The target is an HPt domain-containing protein from Bermanella.

Target sequence: MSDWPSQLPGLDINQALTQLGGKKNLYLRLMGMFMDGHAQDAEHIRAAANNQDWTSVYEINHALKGVTGNIAATDLYQLCVALDAKLKQENHDVAEELDQMPGAMAQLLESVETVKNLPAE

Starting minibinder sequence: SSLLRLLKNLVVMAEEYQEDMPEQNNFIIENQLDEIEKVKIGEVEEEDKKEMIEALEVLAKIVDKKKIQKTIKKLKKKLSQ

Folding the sequences together gives this model.
Amino acid sequence: MSDWPSQLPGLDINQALTQLGGKKNLYLRLMGMFMDGHAQDAEHIRAAANNQDWTSVYEINHALKGVTGNIAATDLYQLCVALDAKLKQENHDVAEELDQMPGAMAQLLESVETVKNLPAE
Amino acid sequence: SSLLRLLKNLVVMAEEYQEDMPEQNNFIIENQLDEIEKVKIGEVEEEDKKEMIEALEVLAKIVDKKKIQKTIKKLKKKLSQ
């Protein structure tokens, strides 16, 4: 904990470690799985929305919301919340959220890579 | 699909961490299952439904928290419809 920053752009490390009982190895594993499985979700959501495949948008967004919540990826998480709120109302006017997700994802991925390269302990 | 991949990752997490960090791993699993439960999973592709049920069954064998067991039972029922 003392060797890690409390936050990085788009990533509230202190919140995540508080939620995970300070278990840095668990957090690192979650971030690795995020990198492997979710790094392209913003692109996949946009592609699904462009095809009017709202079922896929809803599914991808809920998966992303869960994983971003667990790693405290706060900016991307809040976009997932906003998108979910619109989708629940059958409001497909979601360009605001979809236009912001790629930037939030890129920022998050850079911060995740920084954490993965921090000294062990 | 995104949901199937997420469930498979939860199985990996349970296999790797449930014995040593059950409370922390339960937090992760519960949160992600709660999000999956909010989706209309009856509309998921049929080929994914079988694999999702299998992943949920593996999770149920590893994780013994009642709330997680209840959520798994609900999800399996929805996927079987």

All structures and binding outcomes here are computational predictions, and none has been measured.

What happens on mutating the binder's Val39 to Tyr, at a loop position that rests against the target's Glu59 and His62?

The mutant ranks lower, so the starting design remains the parent sequence. Tyr39 keeps Glu59 but loses His62, and the binder shifts, separating its Leu6 from the target's Ala63. The large ring probably fits poorly among its present neighbors.

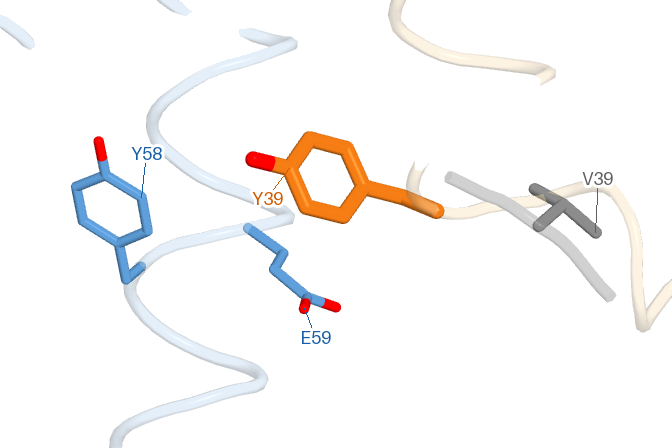
Val39 to Tyr, overlaid in the new pose, with the old side chain gray, the new one orange, and target Tyr58 and Glu59 blue. Dashes in these pictures mark polar contacts in a single prediction; the text goes by what most predictions agree on, which may be fewer bonds.

How does the binder fare with Tyr17 to Phe, Gln24 to Val, Ile28 to Val and Lys40 to Gly? Tyr17, in helix 1, touches target Leu26 and Arg29. In helix 2, Gln24 meets target Leu20 and Lys23, and Ile28 meets Leu20, Leu26, Leu30 and Asn70. Loop residue Lys40 has no stable partner.

Predicted binding is far weaker, and the binder cannot be placed reliably. Trimming side chains that cover the target's leucines may be responsible, though no mutation is tested alone.

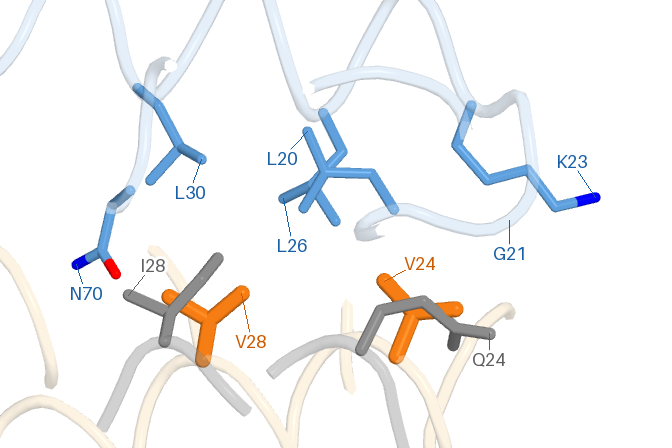
Ile28 to Val and Gln24 to Val, with target Leu20, Lys23, Leu26, Leu30 and Asn70.

In helix 1, the binder's Asn9 lies against target Met33. What does Asn9 to Glu do?

It is predicted to boost binding, and Glu9 joins the parent sequence. The new residue keeps Met33 while also touching and hydrogen bonding to the target's His38. Its extra length likely brings a good acceptor within reach of the histidine ring.

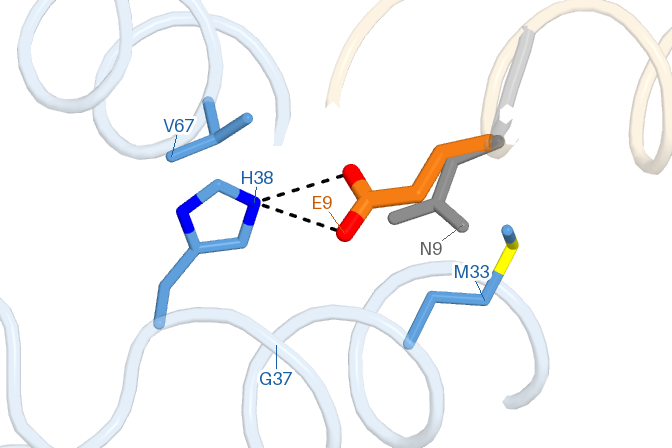
Asn9 to Glu, with target Met33, Gly37, His38 and Val67.

With Glu9 in place, what comes of Val39 to Tyr, where the valine still contacts target Glu59 and His62?

The calculation strongly disfavors it. Tyr39 trades both partners for the target's Tyr58, and binder Ile28 loses its backbone hydrogen bond to target Asn70. In these surroundings, the ring seems to unsettle helix 2.

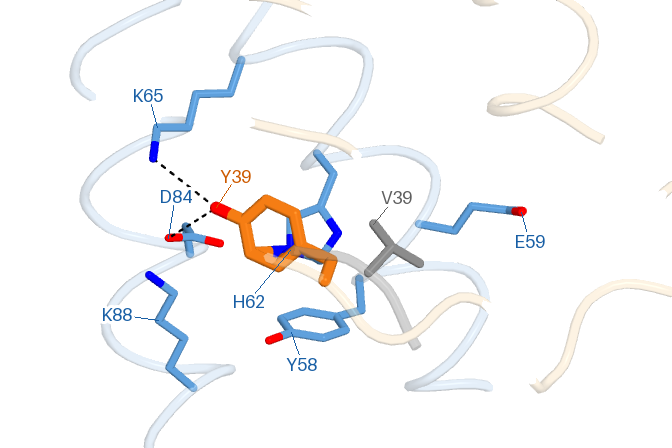
Val39 to Tyr, with target Tyr58, Glu59 and His62.

The binder's Asn31, in helix 2, hydrogen bonds to target Asn70. What follows from Asn31 to Ala?

This mutant is far inferior by the score. Ala31 makes no lasting contact, the binder moves, and its Glu9 loses the bond to target His38. A methyl group cannot hydrogen bond, so the mutation plausibly removes a polar anchor that held the pose.

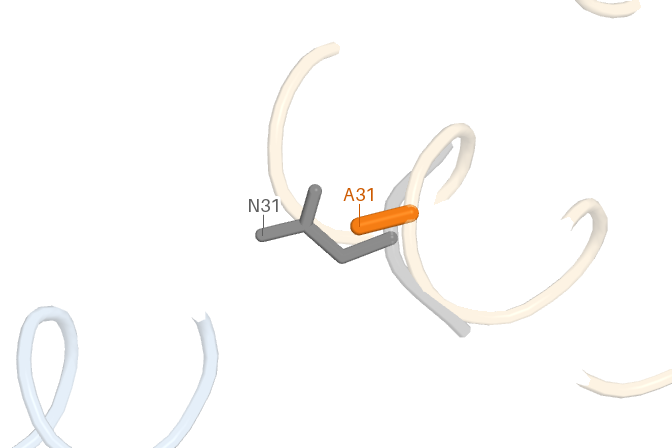
Asn31 to Ala, with the old binder overlaid on the new pose.

What is the effect of combining Met13 to Ile, Glu16 to Ala, Val39 to Ser and Glu43 to Asp? On helix 1, Met13 touches target Leu26, Arg29, Leu30 and Met33, and Glu16 forms a salt bridge with Arg29. In the loop, Val39 meets target Glu59 and His62, and Glu43 hydrogen bonds to Thr55.

The combination ranks far lower. In an altered pose, Ile13 touches target Leu20 and Leu30, Ala16 meets Leu26, Ser39 meets Tyr58 and His62, and Asp43 only grazes Glu59. Losing the salt bridge and methionine's flexible reach may both contribute.

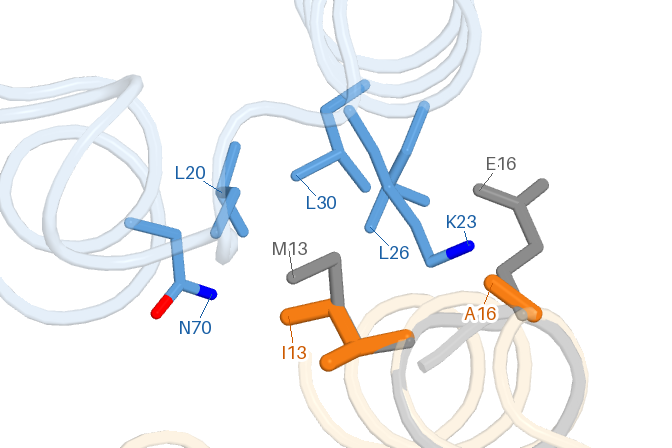
Met13 to Ile and Glu16 to Ala, overlaid in the new pose, with target Leu20, Leu26 and Leu30.

Along binder helix 2, Gln24 touches target Leu20, Lys23 and Leu26, while Glu35 hydrogen bonds to target His62 and pairs with Lys65. How do Gln24 to Ser and Glu35 to Arg perform?

They are predicted to diminish binding sharply, leaving no dependable model of the complex. Arginine would replace a salt bridge with repulsion from Lys65, a likely cost, although the shorter serine could also matter.

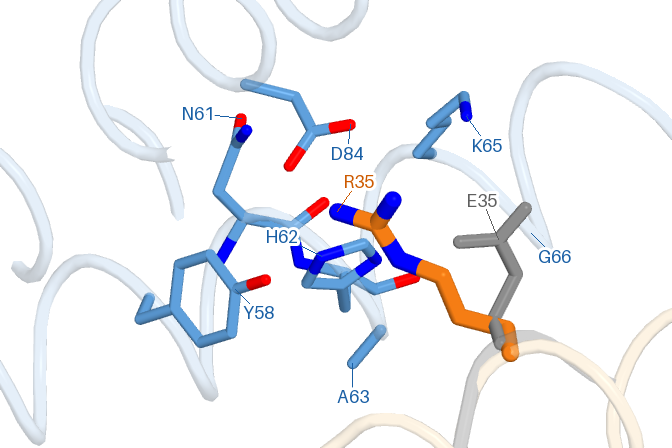
Glu35 to Arg, overlaid on the parent pose, with target His62, Lys65 and Gly66.

What about Leu3 to Ile with Asn31 to Arg? Leu3, early in helix 1, contacts target Glu59, and Asn31 bonds to target Asn70.

Predicted binding is about the same, and the parent sequence stays. Ile3 only brushes Glu59. Arg31 preserves the Asn70 bond, lies over target Gly66 and Gly69, and bonds to the Gly69 backbone. Arginine apparently fills the polar role that alanine cannot.

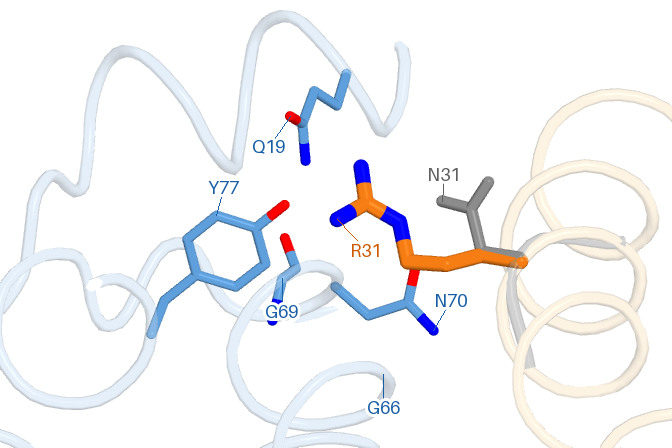
Asn31 to Arg, with target Gly66, Gly69 and Asn70.

Where does a mutant with Met13 to Ile, Glu16 to Lys, Ile28 to Val and Glu43 to Asp rank? Met13 and Ile28 share the target patch around Leu26 and Leu30, Glu16 pairs with target Arg29, and Glu43 bonds to target Thr55.

It ranks lower than the parent sequence. Ile13 and Val28 keep Leu30 but both lose Leu26, Lys16 puts a positive charge beside Arg29, and Asp43 retains Thr55. Thinner hydrophobic cover and charge repulsion are both reasonable explanations.

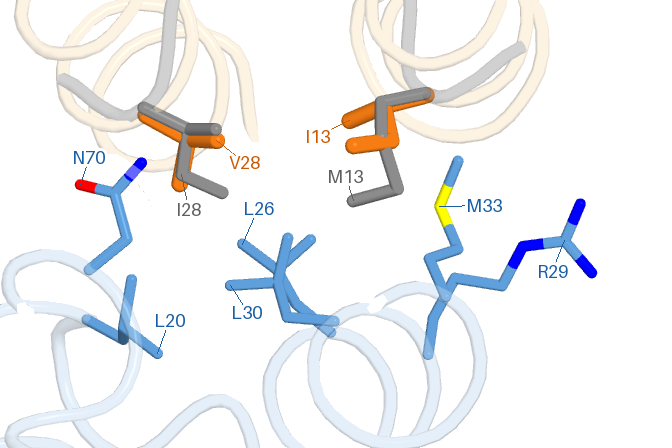
Ile28 to Val and Met13 to Ile, with target Leu20, Leu26, Leu30 and Met33.

What results from Ser2 to Gln, Leu6 to Met, Phe27 to Val and Glu35 to Lys? In helix 1, Ser2 and Leu6 touch target Ile60 and Ala63 respectively. In helix 2, Phe27 touches target Gln19, and Glu35 engages His62 and Lys65.

The set is heavily disfavored by the calculation, with the binder's placement uncertain. A positive residue again faces Lys65, which suggests repulsion, but the other mutations may share the blame.

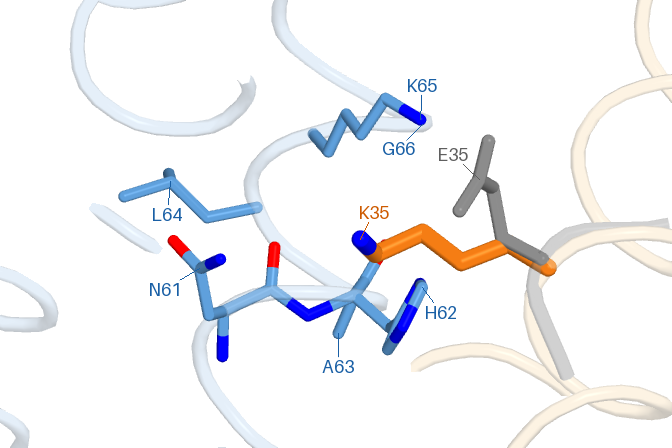
Glu35 to Lys, overlaid on the parent pose, with target His62, Lys65 and Gly66.

The binder's Leu6 sits against Ala63 on a target helix. How does Leu6 to Asp fare alone?

Predicted binding is much weaker, and no trustworthy pose emerges. Alanine offers a carboxylate nothing in exchange for the water it sheds, so burying aspartate here is probably costly.

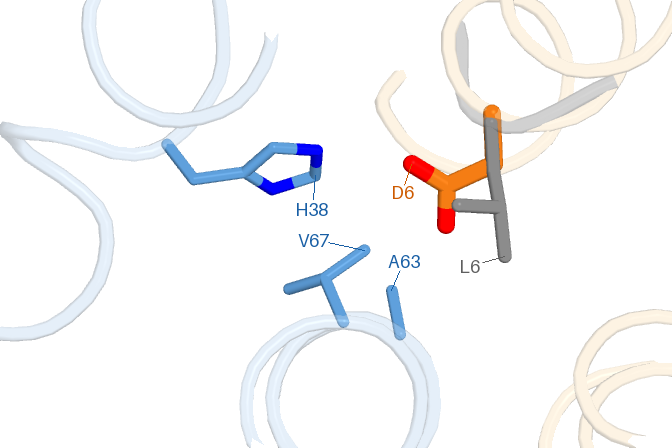
Leu6 to Asp, overlaid on the parent pose, with target His38, Ala63 and Val67.

And what of Leu6 to Lys, which brings a longer, positive side chain to the same contact with target Ala63?

It too ranks far lower, without a reliable pose. Since both charges are disfavored, this site appears to need a nonpolar side chain.

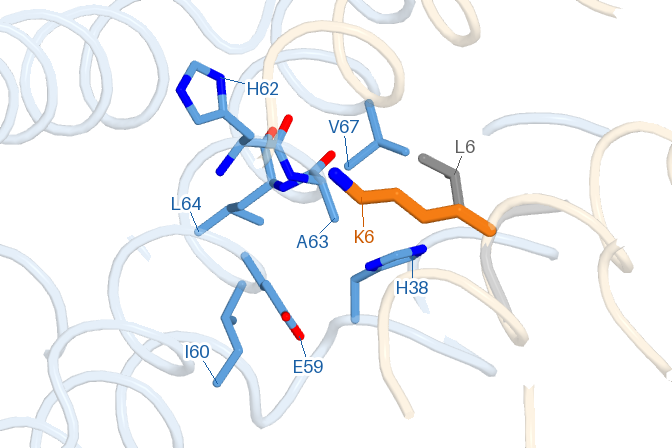
Leu6 to Lys, overlaid on the parent pose, with target His38, Ile60, Ala63 and Val67.

How do Glu9 to Asn, Gln24 to Met, Asn31 to Glu and Lys40 to Glu work together? Glu9 bonds to target His38, Gln24 touches target Leu20, Lys23 and Leu26, Asn31 bonds to target Asn70, and Lys40 has no consistent contact.

By the score the mutant is greatly inferior, and its docking is unresolved. Reverting position 9 presumably gives up the earlier gain, and Glu31 lacks the side-chain hydrogen bond donor shared by asparagine and arginine. There are no dependable contacts to confirm either idea.

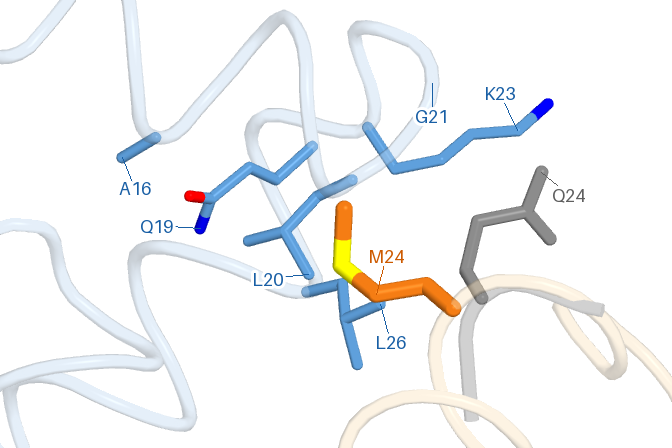
Gln24 to Met, overlaid on the parent pose, with target Leu20, Lys23 and Leu26.

Glu35 to Asp keeps the charge but shortens the binder side chain that reaches target His62 and Lys65. What is the outcome?

The mutation is predicted to diminish binding. Asp35 leaves both partners for a salt bridge with target Lys88, and binder Lys38 also loses His62. New contacts elsewhere evidently do not compensate, suggesting that reaching His62 and Lys65 matters more than simply carrying a negative charge.

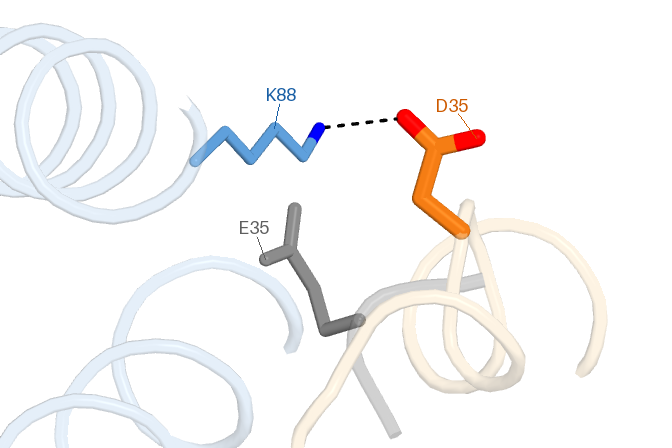
Glu35 to Asp, overlaid in the new pose, with target Lys88.

What happens when Asn31 to Arg, Gln32 to Asn and Glu35 to Asn in helix 2 accompany Val39 to Tyr in the loop? Asn31 bonds to target Asn70, Gln32 skims target Gly66, Val67 and Asn70, Glu35 holds His62 and Lys65, and Val39 touches Glu59 and His62.

Predicted binding is stronger, and all four mutations enter the parent sequence. Arg31 bonds to the backbone of target Gly69, while Asn32 takes over the Asn70 bond. Asn35 hydrogen bonds to His62 and Lys65, and Tyr39 spans target Tyr58, Glu59 and His62. Asparagine's ability to both donate and accept may explain why it serves where aspartate does not. The remodeled helix may also accommodate the previously disfavored tyrosine, but the gain belongs to the group.

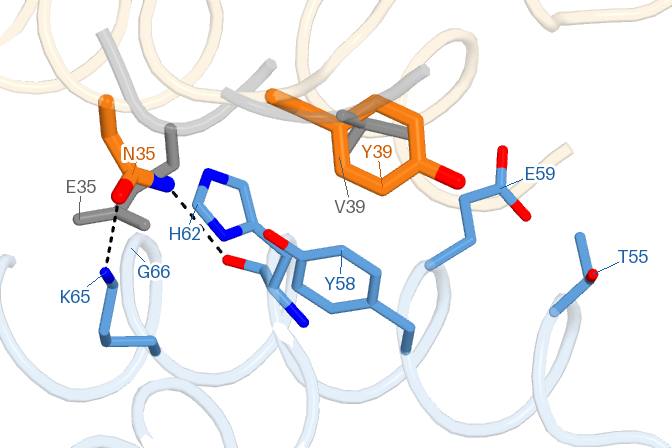
Glu35 to Asn and Val39 to Tyr, with target Tyr58, Glu59, His62 and Lys65.

The binder's Leu3 now contacts target Glu59 and Ala63, while its Lys40 still lacks a regular partner. What do Leu3 to Ile and Lys40 to Pro bring?

The pair is favored by the calculation and is carried forward. Ile3 adds target His62 to its contacts, Pro40 rests on target Tyr58, and binder Ser2 meets target Ile60. Closer packing and a stiffer loop could each help, though their shares cannot be separated.

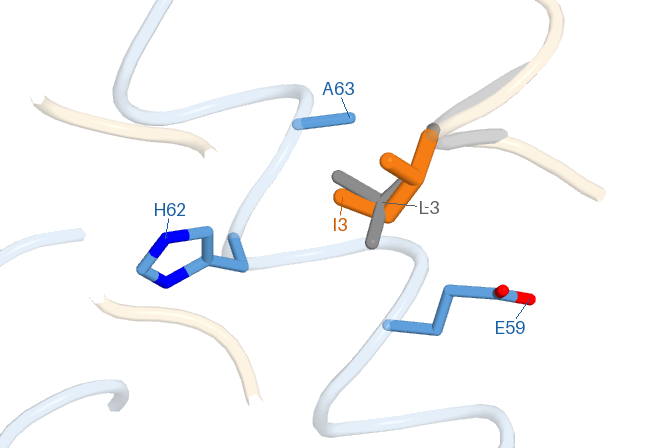
Leu3 to Ile, with target Glu59, His62 and Ala63.

How does the binder respond to Arg5 to Tyr, Glu16 to Arg, Met21 to Ala and Asn32 to Trp? Arg5, in helix 1, bonds to the backbone of target Gly37, and Glu16 pairs with target Arg29. Loop residue Met21 covers target Lys23 and Leu26, and Asn32 bonds to Asn70.

The mutant ranks far lower and has no well-defined placement. Likely contributors include repulsion from Arg29, lost packing at position 21, and bulky rings replacing hydrogen bonding side chains.

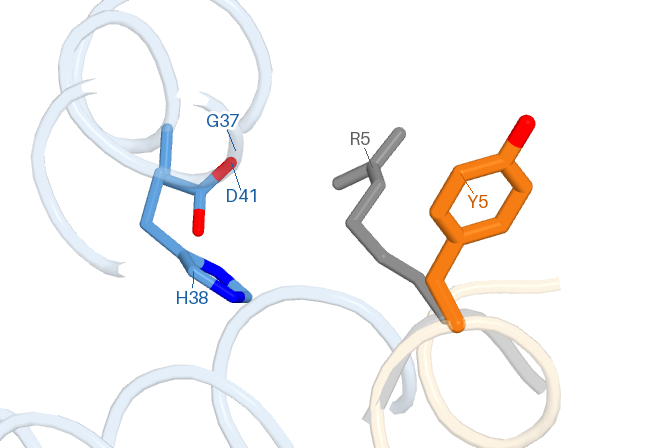
Arg5 to Tyr, overlaid on the parent pose, with target Gly37, His38 and Asp41.

What comes of Met21 to Tyr with Gln24 to Glu, given that Met21 touches target Lys23 and Leu26, and Gln24 touches target Leu20 and Lys23?

The ranking is essentially unchanged, so neither mutation is kept. Glu24 retains its partners and adds a salt bridge to Lys23, while Tyr21 loses Leu26. The added attraction and lost packing may offset each other.

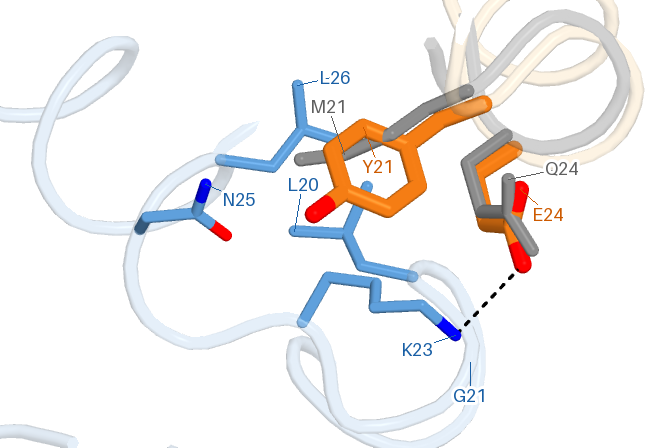
Gln24 to Glu and Met21 to Tyr, with target Leu20, Lys23 and Leu26.

The best design carries Leu3 to Ile, Asn9 to Glu, Asn31 to Arg, Gln32 to Asn, Glu35 to Asn, Val39 to Tyr and Lys40 to Pro. It ranks far above the start, with a confidently predicted interface.

Final sequence: SSILRLLKELVVMAEEYQEDMPEQNNFIIERNLDNIEKYPIGEVEEEDKKEMIEALEVLAKIVDKKKIQKTIKKLKKKLSQ

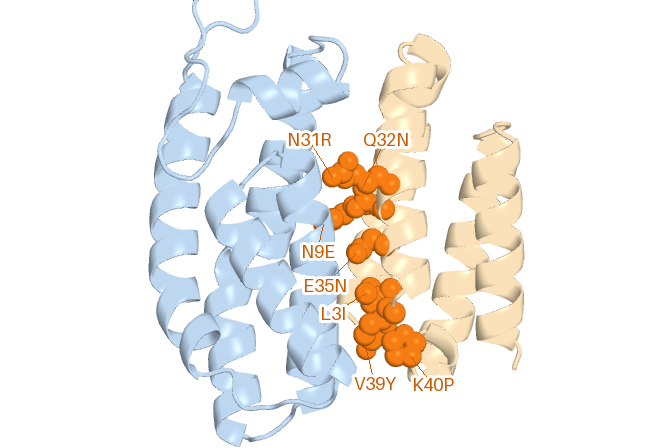
The final complex, with the target pale blue, the binder pale orange, and side chains that differ from the start as orange spheres.

The predictions favor a binder that covers the target's Leu20, Leu26, Leu30 and Met33 with sizable hydrophobic side chains, centered on its own Met13 and Ile28, and that sets nonpolar Ile3 and Leu6 against target Ala63. Around this core, they favor glutamates at binder positions 9 and 16, facing target His38 and Arg29.

Along helix 2, they favor hydrogen bonding side chains: one at position 31 or 32 for target Asn70, and one at 35 for target His62 and Lys65. Asn32 and Asn35 fill these roles in the best design. Binder Tyr39 and Pro40 cover target Tyr58, although the tyrosine is favored only alongside the helix 2 mutations.

The calculations disfavor charge at position 6, aspartate at 35, and removing the Asn70 bond without a replacement. On the less certain evidence of combined mutations, they also argue against positive residues at 16 or 35 and shorter side chains at 13 and 28.